Substitutions in a nanobody directed at a PilZ domain-containing protein

Target, a PilZ domain-containing protein from Bacillaceae: MYYKRNESYRFVFHQPVAGKLTRSETYSKVTTDVEVLDVSNQGAKLFCPNTVNLKKHTNIFLSFRLNTALFQAAGVIVWIKKYPRSCELGVHLNTDEEYKESMTRELKQIAKKATKNK

Starting binder, a nanobody of 125 residues: QVQLQESGGGLVQAGGSLRLSCAASGRTSRIAAMGWFRKAPGKEREFVAAINLFGGSTYYADSVKGRFAFSRDNAKNTVYLQMNSLKPEDTAVYYCVAGRLLFLGSVRAETFDYWGQGTQVTVSS

This is the structural model for those sequences.
């Protein structure tokens, strides 16, 4: 009987990555600046530094850059941790093969730079 | 870019059925919703149906509720619209649409970012 270990991998950034989070209000789109704290192949943890009215299961669109590469994905909020003037969000992202391949490539470069600096 | 390709249109007698297909390709990570609009001669584009790709919730215009049904093939980025009990009033060009977000308060054409070329559905009496 063959087993493949299912290893989850999240890459935590030494410095948060600037991103933009877009969601729908009743008749309009609202875009908020966020910080991407960590990423995986199908998810991200975000910090929103101002007060927004967000809730679980809200559809969102996330945009950010790693190095020079642009990453864009539709997603949904799966959890929220609220603070008085900010929040943290866990999002599940809709990713395709190009997104996953590019993510792996860029994260390897970022990890390499972090090692070289020490 | 997201590309949408419709198929399954054609001529059918009133009371009959047709199944429309829409395949999404390209940068499909950028879409959260797919749906259908239709345009009949002399009329504005009309919302028909939409599906939230997260969780699979479906939404229908009142004129098609109970007659039309959405489904999807998770493996192929493809959605289907089963159209039953067709009426001459359903005659139109049907456009597959996709959006980065789904607006539940008002499903308007301008909230969808990507549009297919359209497929003709003709229902004869």
């Amino acid at each position: 009987m063959y087993y493949k270990r299912n290893e989850s991998y999240r890459f935590v950034f030494h410095q948060p990555v600037a991103g933009k989070l877009t969601r729908s209000e009743t008749y309009s789109k609202v875009t908020t600046d966020v910080e991407v704290l960590d990423v995986s192949n199908q998810g991200a943890k975000l910090f929103c530094p101002n007060t927004v009215n967000l809730k679980k299961h809200t559809n969102i669109f996330l945009s950010f850059r790693l190095n020079t590469a642009l990453f864009q994905a539709a997603g949904v909020i799966v959890w929220i941790k609220k603070y008085p003037r900010s929040c943290e969000l866990g999002v599940h992202l809709n990713t395709d093969e190009e997104y996953k391949e590019s993510m792996t490539r860029e994260l390897k470069q970022i990890a390499k730079k972090a090692t070289k600096n020490k | 870019q997201v590309q949408l390709q419709e198929s399954g249109g054609g001529l059918v007698q009133a009371g009959g059925s047709l199944r429309l297909s829409c395949a999404a390709s390209g940068r499909t990570s950028r879409i959260a919703a797919m749906g259908w609009f239709r345009k009949a001669p002399g009329k504005e584009r009309e919302f028909v149906a939409a599906i939230n790709l997260f969780g699979g919730s479906t939404y229908y215009a009142d004129s098609v509720k109970g007659r039309f049904a959405f489904s999807r093939d998770n493996a192929k980025n493809t959605v289907y619209l089963q159209m039953n009990s067709l009426k001459p009033e359903d005659t139109a060009v049907y456009y597959c649409v996709a959006g980065r977000l789904l607006f539940l308060g008002s499903v308007r054409a301008e909230t969808f970012d990507y549009w297919g070329q359209g497929t003709q559905v003709t229902v004869s009496s």

The site consists mostly of target strands and their adjoining loops. The binder's first recognition loop, CDR1, lies against target Phe61, Gln72, Ala74 and the stretch from Asn94 to Glu98. CDR2 meets target Asn59 and a patch around Val76 and His92, while CDR3 covers much of the target segment from Thr22 to Lys29. Numbering is sequential along each chain, with no antibody scheme applied.

All structures here are computed models, and the binding outcomes are predictions drawn from them, not measurements. Each round makes one substitution in the parent, the best binder so far.

Problem 1. Would you expect asparagine in place of Ser29, in CDR1, to help the binder engage the target?

Solution. Yes, it is predicted to help. Asparagine keeps serine's hydrogen bonds to the backbone of target Gln72 and Ala74, adds one to Asn94, and rests against Asn94 and Asp96 as well as Thr95. Binder Arg27 gains a salt bridge to target Asp96, although binder Ile31 loses its bond to target Asn94. The gains seem to outweigh that loss, and this variant becomes the parent.

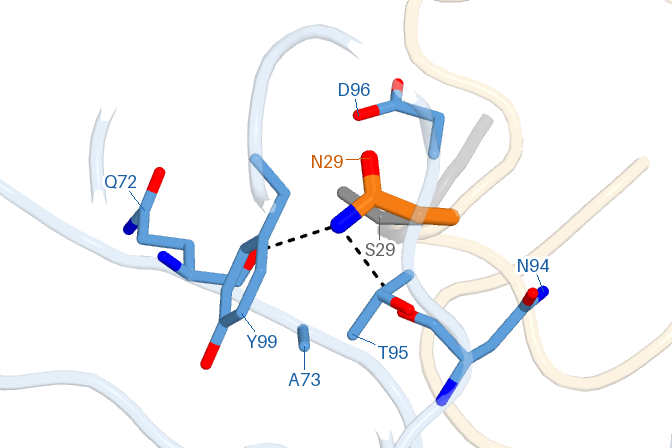
Binder Ser29 (gray) and its asparagine replacement (orange) appear with target residues (blue) including Gln72, Asn94 and Asp96. Dashes in these pictures mark polar contacts in a single prediction; the text goes by what most predictions agree on, which may be fewer bonds.

Problem 2. Classify the predicted effect of aspartate in place of Glu110, in CDR3, as affinity-enhancing, affinity-reducing or neutral.

Solution. Neutral, by prediction. Neither acidic side chain makes lasting contact with the target, which probably explains why shortening it matters little. The parent stays.

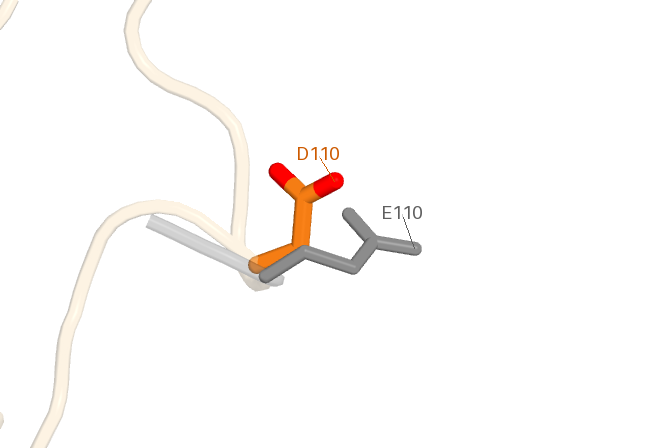
Aspartate replaces binder Glu110, with no target residue near enough to draw.

Problem 3. Is tyrosine in place of Asn29 a predicted upgrade over the parent?

Solution. No, it is a large downgrade in modeled binding. The ring spreads over target Gln72, Ala73, Asn94 to Asp96 and Tyr99, but the hydrogen bonds to Gln72 and Asn94 vanish. So do the salt bridges from binder Arg27 to target Asp96 and from binder Asp113 to target Lys29. Bulk here probably disturbs how the loop sits.

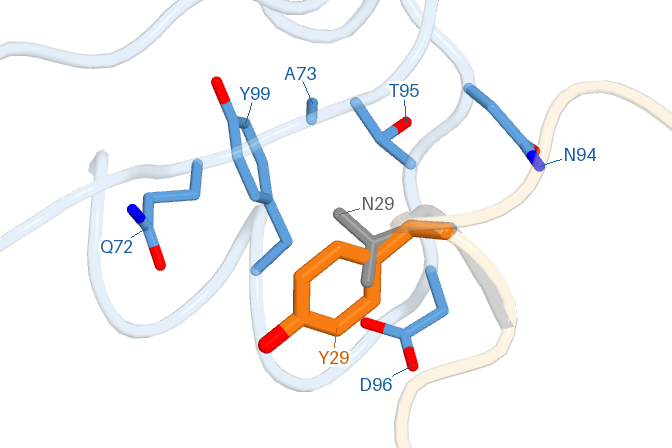
Tyrosine replaces binder Asn29 near target Gln72, Asn94, Asp96 and Tyr99.

Problem 4. Does glutamine in place of Asp113, in CDR3, improve predicted binding?

Solution. No, the variant is predicted to bind far worse. Aspartate forms a salt bridge with target Lys29, which neutral glutamine cannot do. The lost charge may contribute, but the variant cannot be placed reliably on the target, so the cause is uncertain.

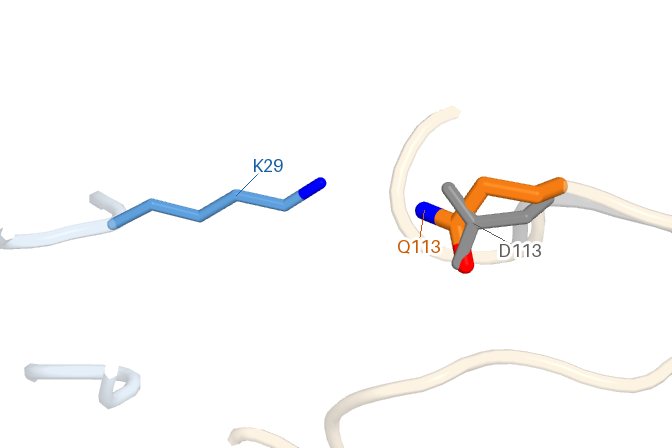
Glutamine replaces binder Asp113 near target Lys29, with the variant overlaid on the parent's pose.

Problem 5. Is modeled binding impaired by leucine in place of Arg30, in CDR1?

Solution. No, it is predicted to be enhanced. Both side chains lie against target Phe61 and Gln72, and nonpolar leucine plausibly suits the aromatic ring better. The gain comes despite losing the hydrogen bond from binder Asn29 to target Asn94 and the bridge from binder Asp113 to target Lys29, so that bridge alone is unlikely to explain round 4. Leu30 joins Asn29 in the parent.

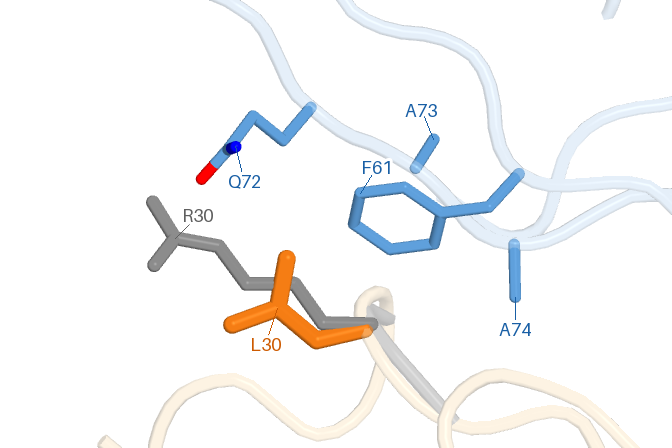
Leucine replaces binder Arg30 beside target Phe61 and Gln72.

Problem 6. Would you expect glutamate in place of Arg100, in CDR3, to help engagement?

Solution. No, predicted engagement seems unaffected. Glutamate keeps the contact with target Phe61 and forms a salt bridge to target Lys29, as binder Asp113 again does. Binder Arg108 also reaches target Tyr27. These additions bring no clear benefit, and the parent keeps Arg100.

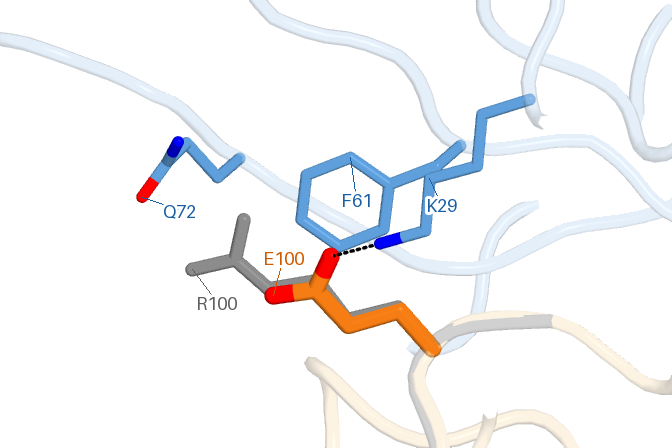
Glutamate replaces binder Arg100 near target Lys29, Phe61 and Gln72.

Problem 7. Classify alanine in place of Arg27, in CDR1, as enhancing, reducing or neutral for predicted affinity.

Solution. It sharply reduces predicted affinity. Arginine lies along target Asp96 and Glu98 and forms salt bridges with both, whereas alanine only grazes Asp96. Binder Asn29 also loses contact with target Asn94. This acidic patch appears to favor a long, positive side chain.

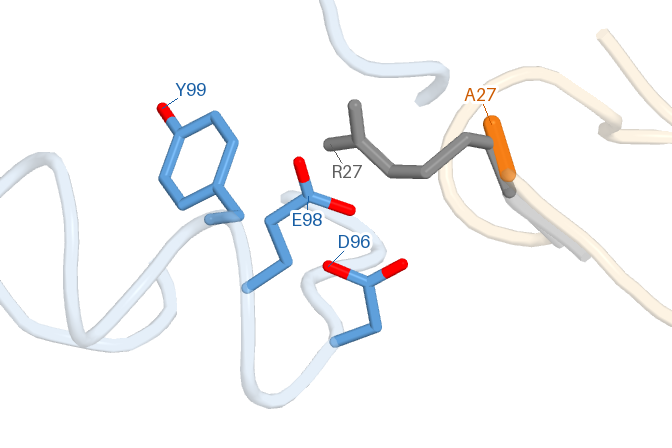
Alanine replaces binder Arg27 near target Asp96, Glu98 and Tyr99.

Problem 8. Is glycine in place of Asn29 a predicted upgrade over the parent?

Solution. Yes, modeled binding improves. Asparagine's packing and its bond to target Gln72 go, but the backbone bond to target Ala74 remains, and the backbones of binder Gly29 and Thr28 now both bond to target Asp96. Glycine's small size and flexibility may let the loop settle more snugly, which also fits tyrosine's poor showing. The parent now carries Gly29 and Leu30.

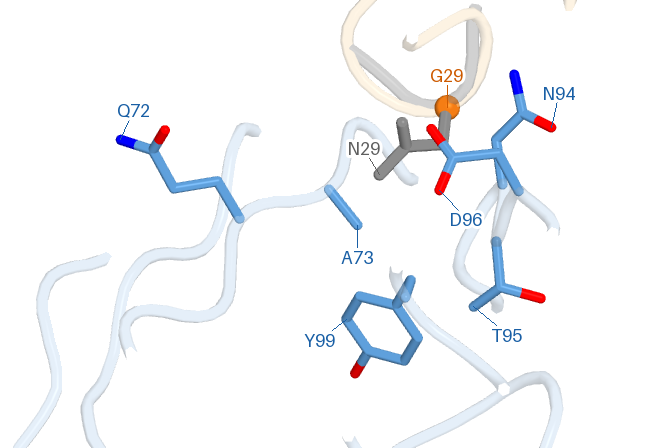
Glycine replaces binder Asn29 near target Gln72, Asn94, Thr95 and Asp96.

Problem 9. Does tyrosine in place of Phe54, in CDR2, raise predicted binding?

Solution. No, predicted binding falls steeply. Phenylalanine covers target Ala74, Gly75, Val76, His92 and Asn94, while tyrosine retains only Gly75. The added hydroxyl probably lacks room or a polar partner and displaces the ring.

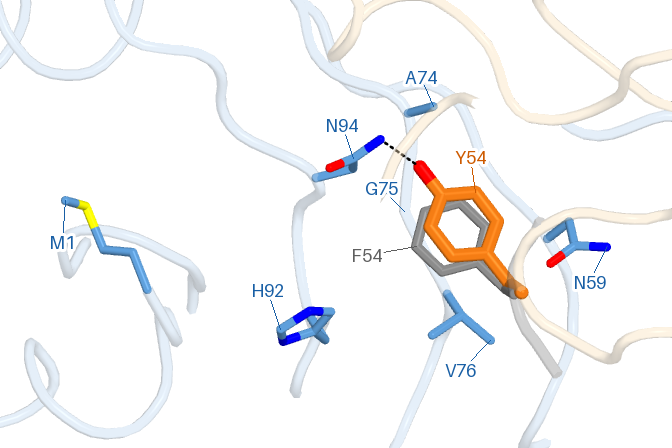
Tyrosine replaces binder Phe54 near target Ala74, Gly75, Val76, His92 and Asn94.

Problem 10. Is modeled binding impaired by histidine in place of Leu30?

Solution. Yes, it is predicted to be severely impaired. Leucine rests on target Phe61 and Gln72, but the histidine variant has no dependable placement from which to read contacts. A rigid, polar ring may fit less well than the aliphatic carbons of leucine or arginine.

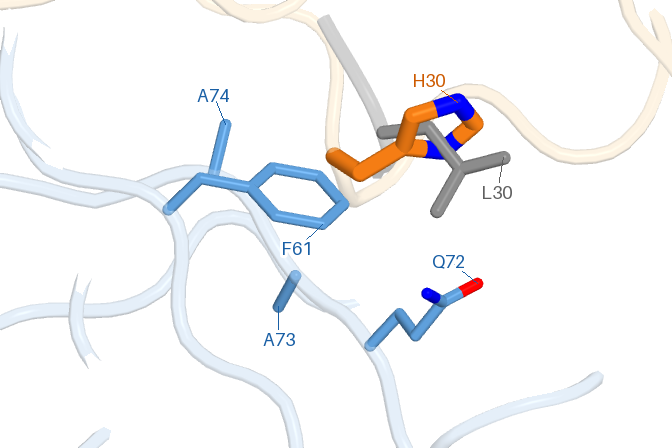
Histidine replaces binder Leu30 near target Phe61 and Gln72, with the variant overlaid on the parent's pose.

Problem 11. Would you expect proline in place of Gly55, in CDR2, to help engagement?

Solution. No, it is expected to hinder engagement greatly. Neither residue holds a contact with the target, yet binder Phe54 loses target His92, binder Phe103 loses target Ser28, and binder Thr28 loses its backbone bond to target Asn94. Proline's restricted backbone may reshape the loop and shift the whole binder.

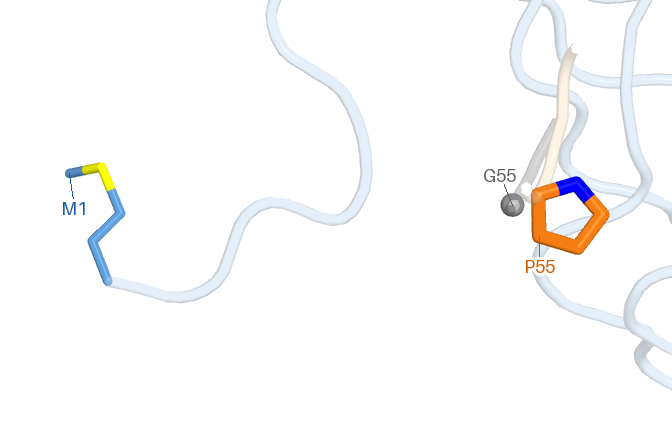
Proline replaces binder Gly55 near target Met1.

Problem 12. Classify isoleucine in place of Phe103, in CDR3, as enhancing, reducing or neutral for predicted affinity.

Solution. The prediction is neutral. Phenylalanine touches target Ser24, Ser28 and Lys29, whereas isoleucine touches Tyr27 and Ser28, and binder Leu101 slips off target Ser24. This surface seems to tolerate a different nonpolar shape. The parent is unchanged.

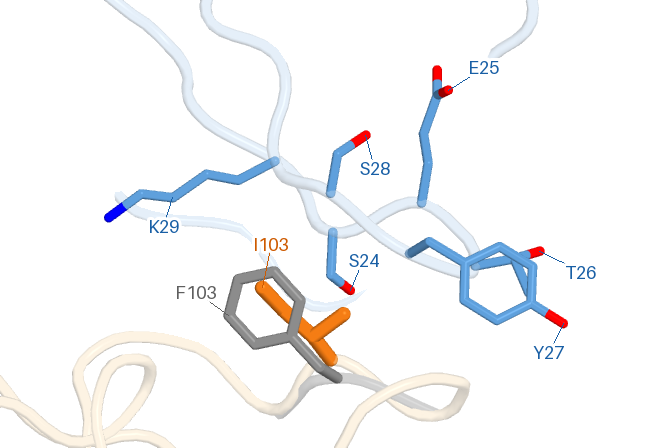
Isoleucine replaces binder Phe103 beside target Ser24 through Lys29.

Problem 13. Is asparagine in place of Arg100 a predicted upgrade over the parent?

Solution. No, it is a sideways move for modeled binding. Asparagine still meets target Phe61, and binder Leu101 now does too. The positive charge appears dispensable, but the parent stands.

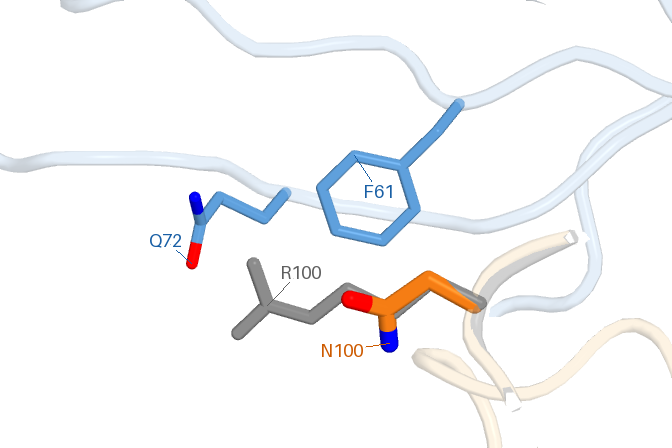
Asparagine replaces binder Arg100 near target Phe61 and Gln72.

Problem 14. Does lysine in place of Arg100 improve predicted binding?

Solution. No, predicted binding stays about the same. Lysine preserves both the charge and the contact with target Phe61, so the target probably meets a very similar surface. Arg100 stays.

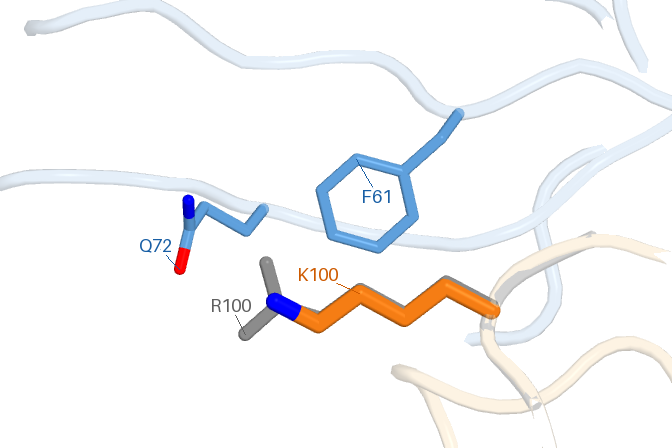
Lysine replaces binder Arg100 near target Phe61 and Gln72.

Problem 15. Is modeled binding impaired by phenylalanine in place of Leu102, in CDR3?

Solution. No, it is predicted to be preserved. Either residue hydrogen-bonds to target Ser24 through its own backbone, which likely makes the side chain secondary. The parent keeps leucine.

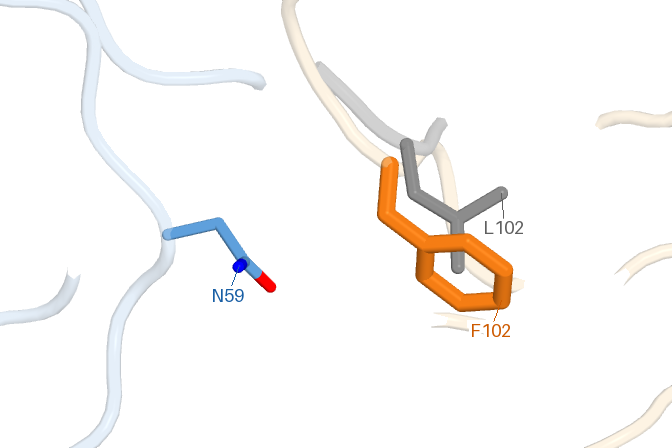
Phenylalanine replaces binder Leu102 near target Asn59.

Problem 16. Would you expect proline in place of Phe103 to help engagement?

Solution. No, modeled engagement seems unaffected. Of phenylalanine's target partners, Ser24, Ser28 and Lys29, proline merely brushes Ser24. Binder Leu101 trades target Ser24 for Phe61, while binder Leu104 settles onto target Ser24 and Glu25. These neighbors may compensate for the missing ring. The substitution is not kept.

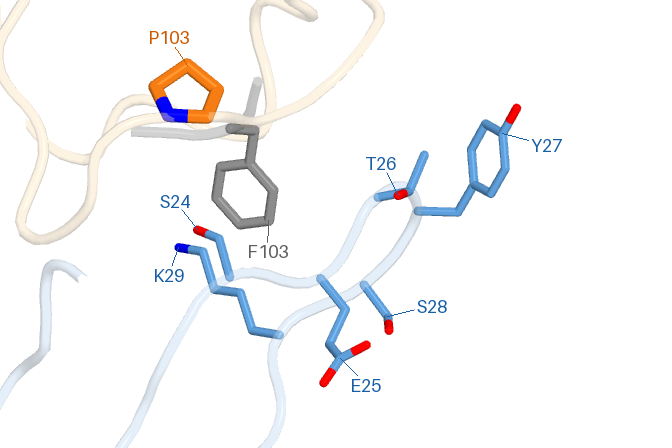
Proline replaces binder Phe103 beside target Ser24 through Lys29.

Problem 17. Classify methionine in place of Phe103 as enhancing, reducing or neutral for predicted affinity.

Solution. It is predicted to be neutral. Methionine keeps the contacts with target Ser24, Ser28 and Lys29 and adds Tyr27. A flexible nonpolar chain apparently serves as well as the ring, and Phe103 remains.

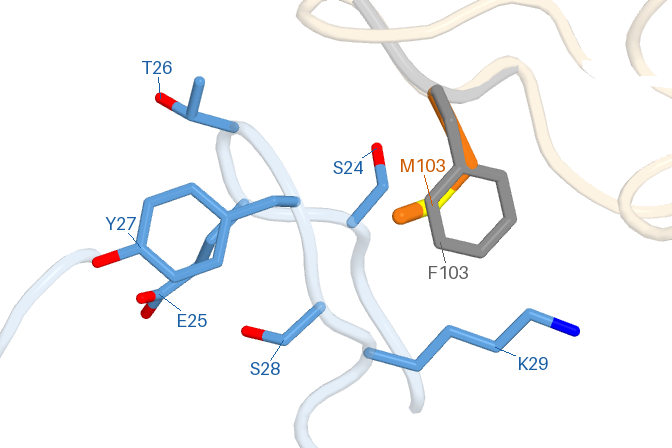
Methionine replaces binder Phe103 beside target Ser24 through Lys29.

Problem 18. Is serine in place of Gly105, in CDR3, a predicted upgrade over the parent?

Solution. No, it is a sideways move in predicted binding. Glycine hardly reaches target Thr26, while serine hydrogen-bonds to that residue's backbone. The new bond may simply replace one with water. The parent stays.

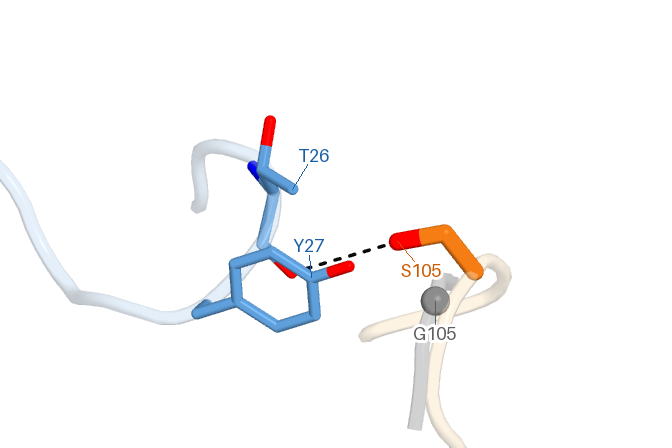
Serine replaces binder Gly105 near target Thr26 and Tyr27.

The best design overall comes from round 8, with glycine in place of Ser29 and leucine in place of Arg30. It is predicted to bind far better than the starting nanobody, and its interface is modeled with confidence.

Final binder: QVQLQESGGGLVQAGGSLRLSCAASGRTGLIAAMGWFRKAPGKEREFVAAINLFGGSTYYADSVKGRFAFSRDNAKNTVYLQMNSLKPEDTAVYYCVAGRLLFLGSVRAETFDYWGQGTQVTVSS

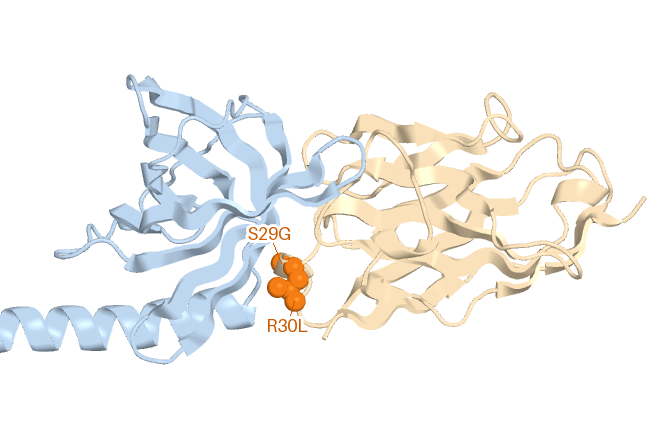
The final complex shows the target in pale blue and the binder in pale orange, with orange spheres marking substituted positions 29 and 30.

Against this target, the predictions favor a closely fitted CDR1. That means a long, positive side chain at binder position 27 for target Asp96 and Glu98, glycine at binder position 29, and an aliphatic residue such as leucine at binder position 30 against target Phe61. The backbones of binder Thr28, Gly29 and Ile31 then supply hydrogen bonds to target Ala74, Asn94 and Asp96. In CDR2, the predictions favor Phe54 on the patch around target Val76 and His92, with flexible Gly55 next to it in the binder.

CDR3 makes broad contact but appears more forgiving. Binder position 100 accepts positive, negative or neutral side chains, and position 103 accepts several nonpolar shapes, all without predicted gain. Binder Leu101 and, in CDR2, Asn52 also contact the target, but their preferences are untested.

The predictions argue against trimming binder Arg27 to alanine, or placing a bulky ring at 29, histidine at 30, tyrosine at 54 or proline at 55. They also favor keeping binder Asp113 over glutamine, though the contacts leave the reason unsettled.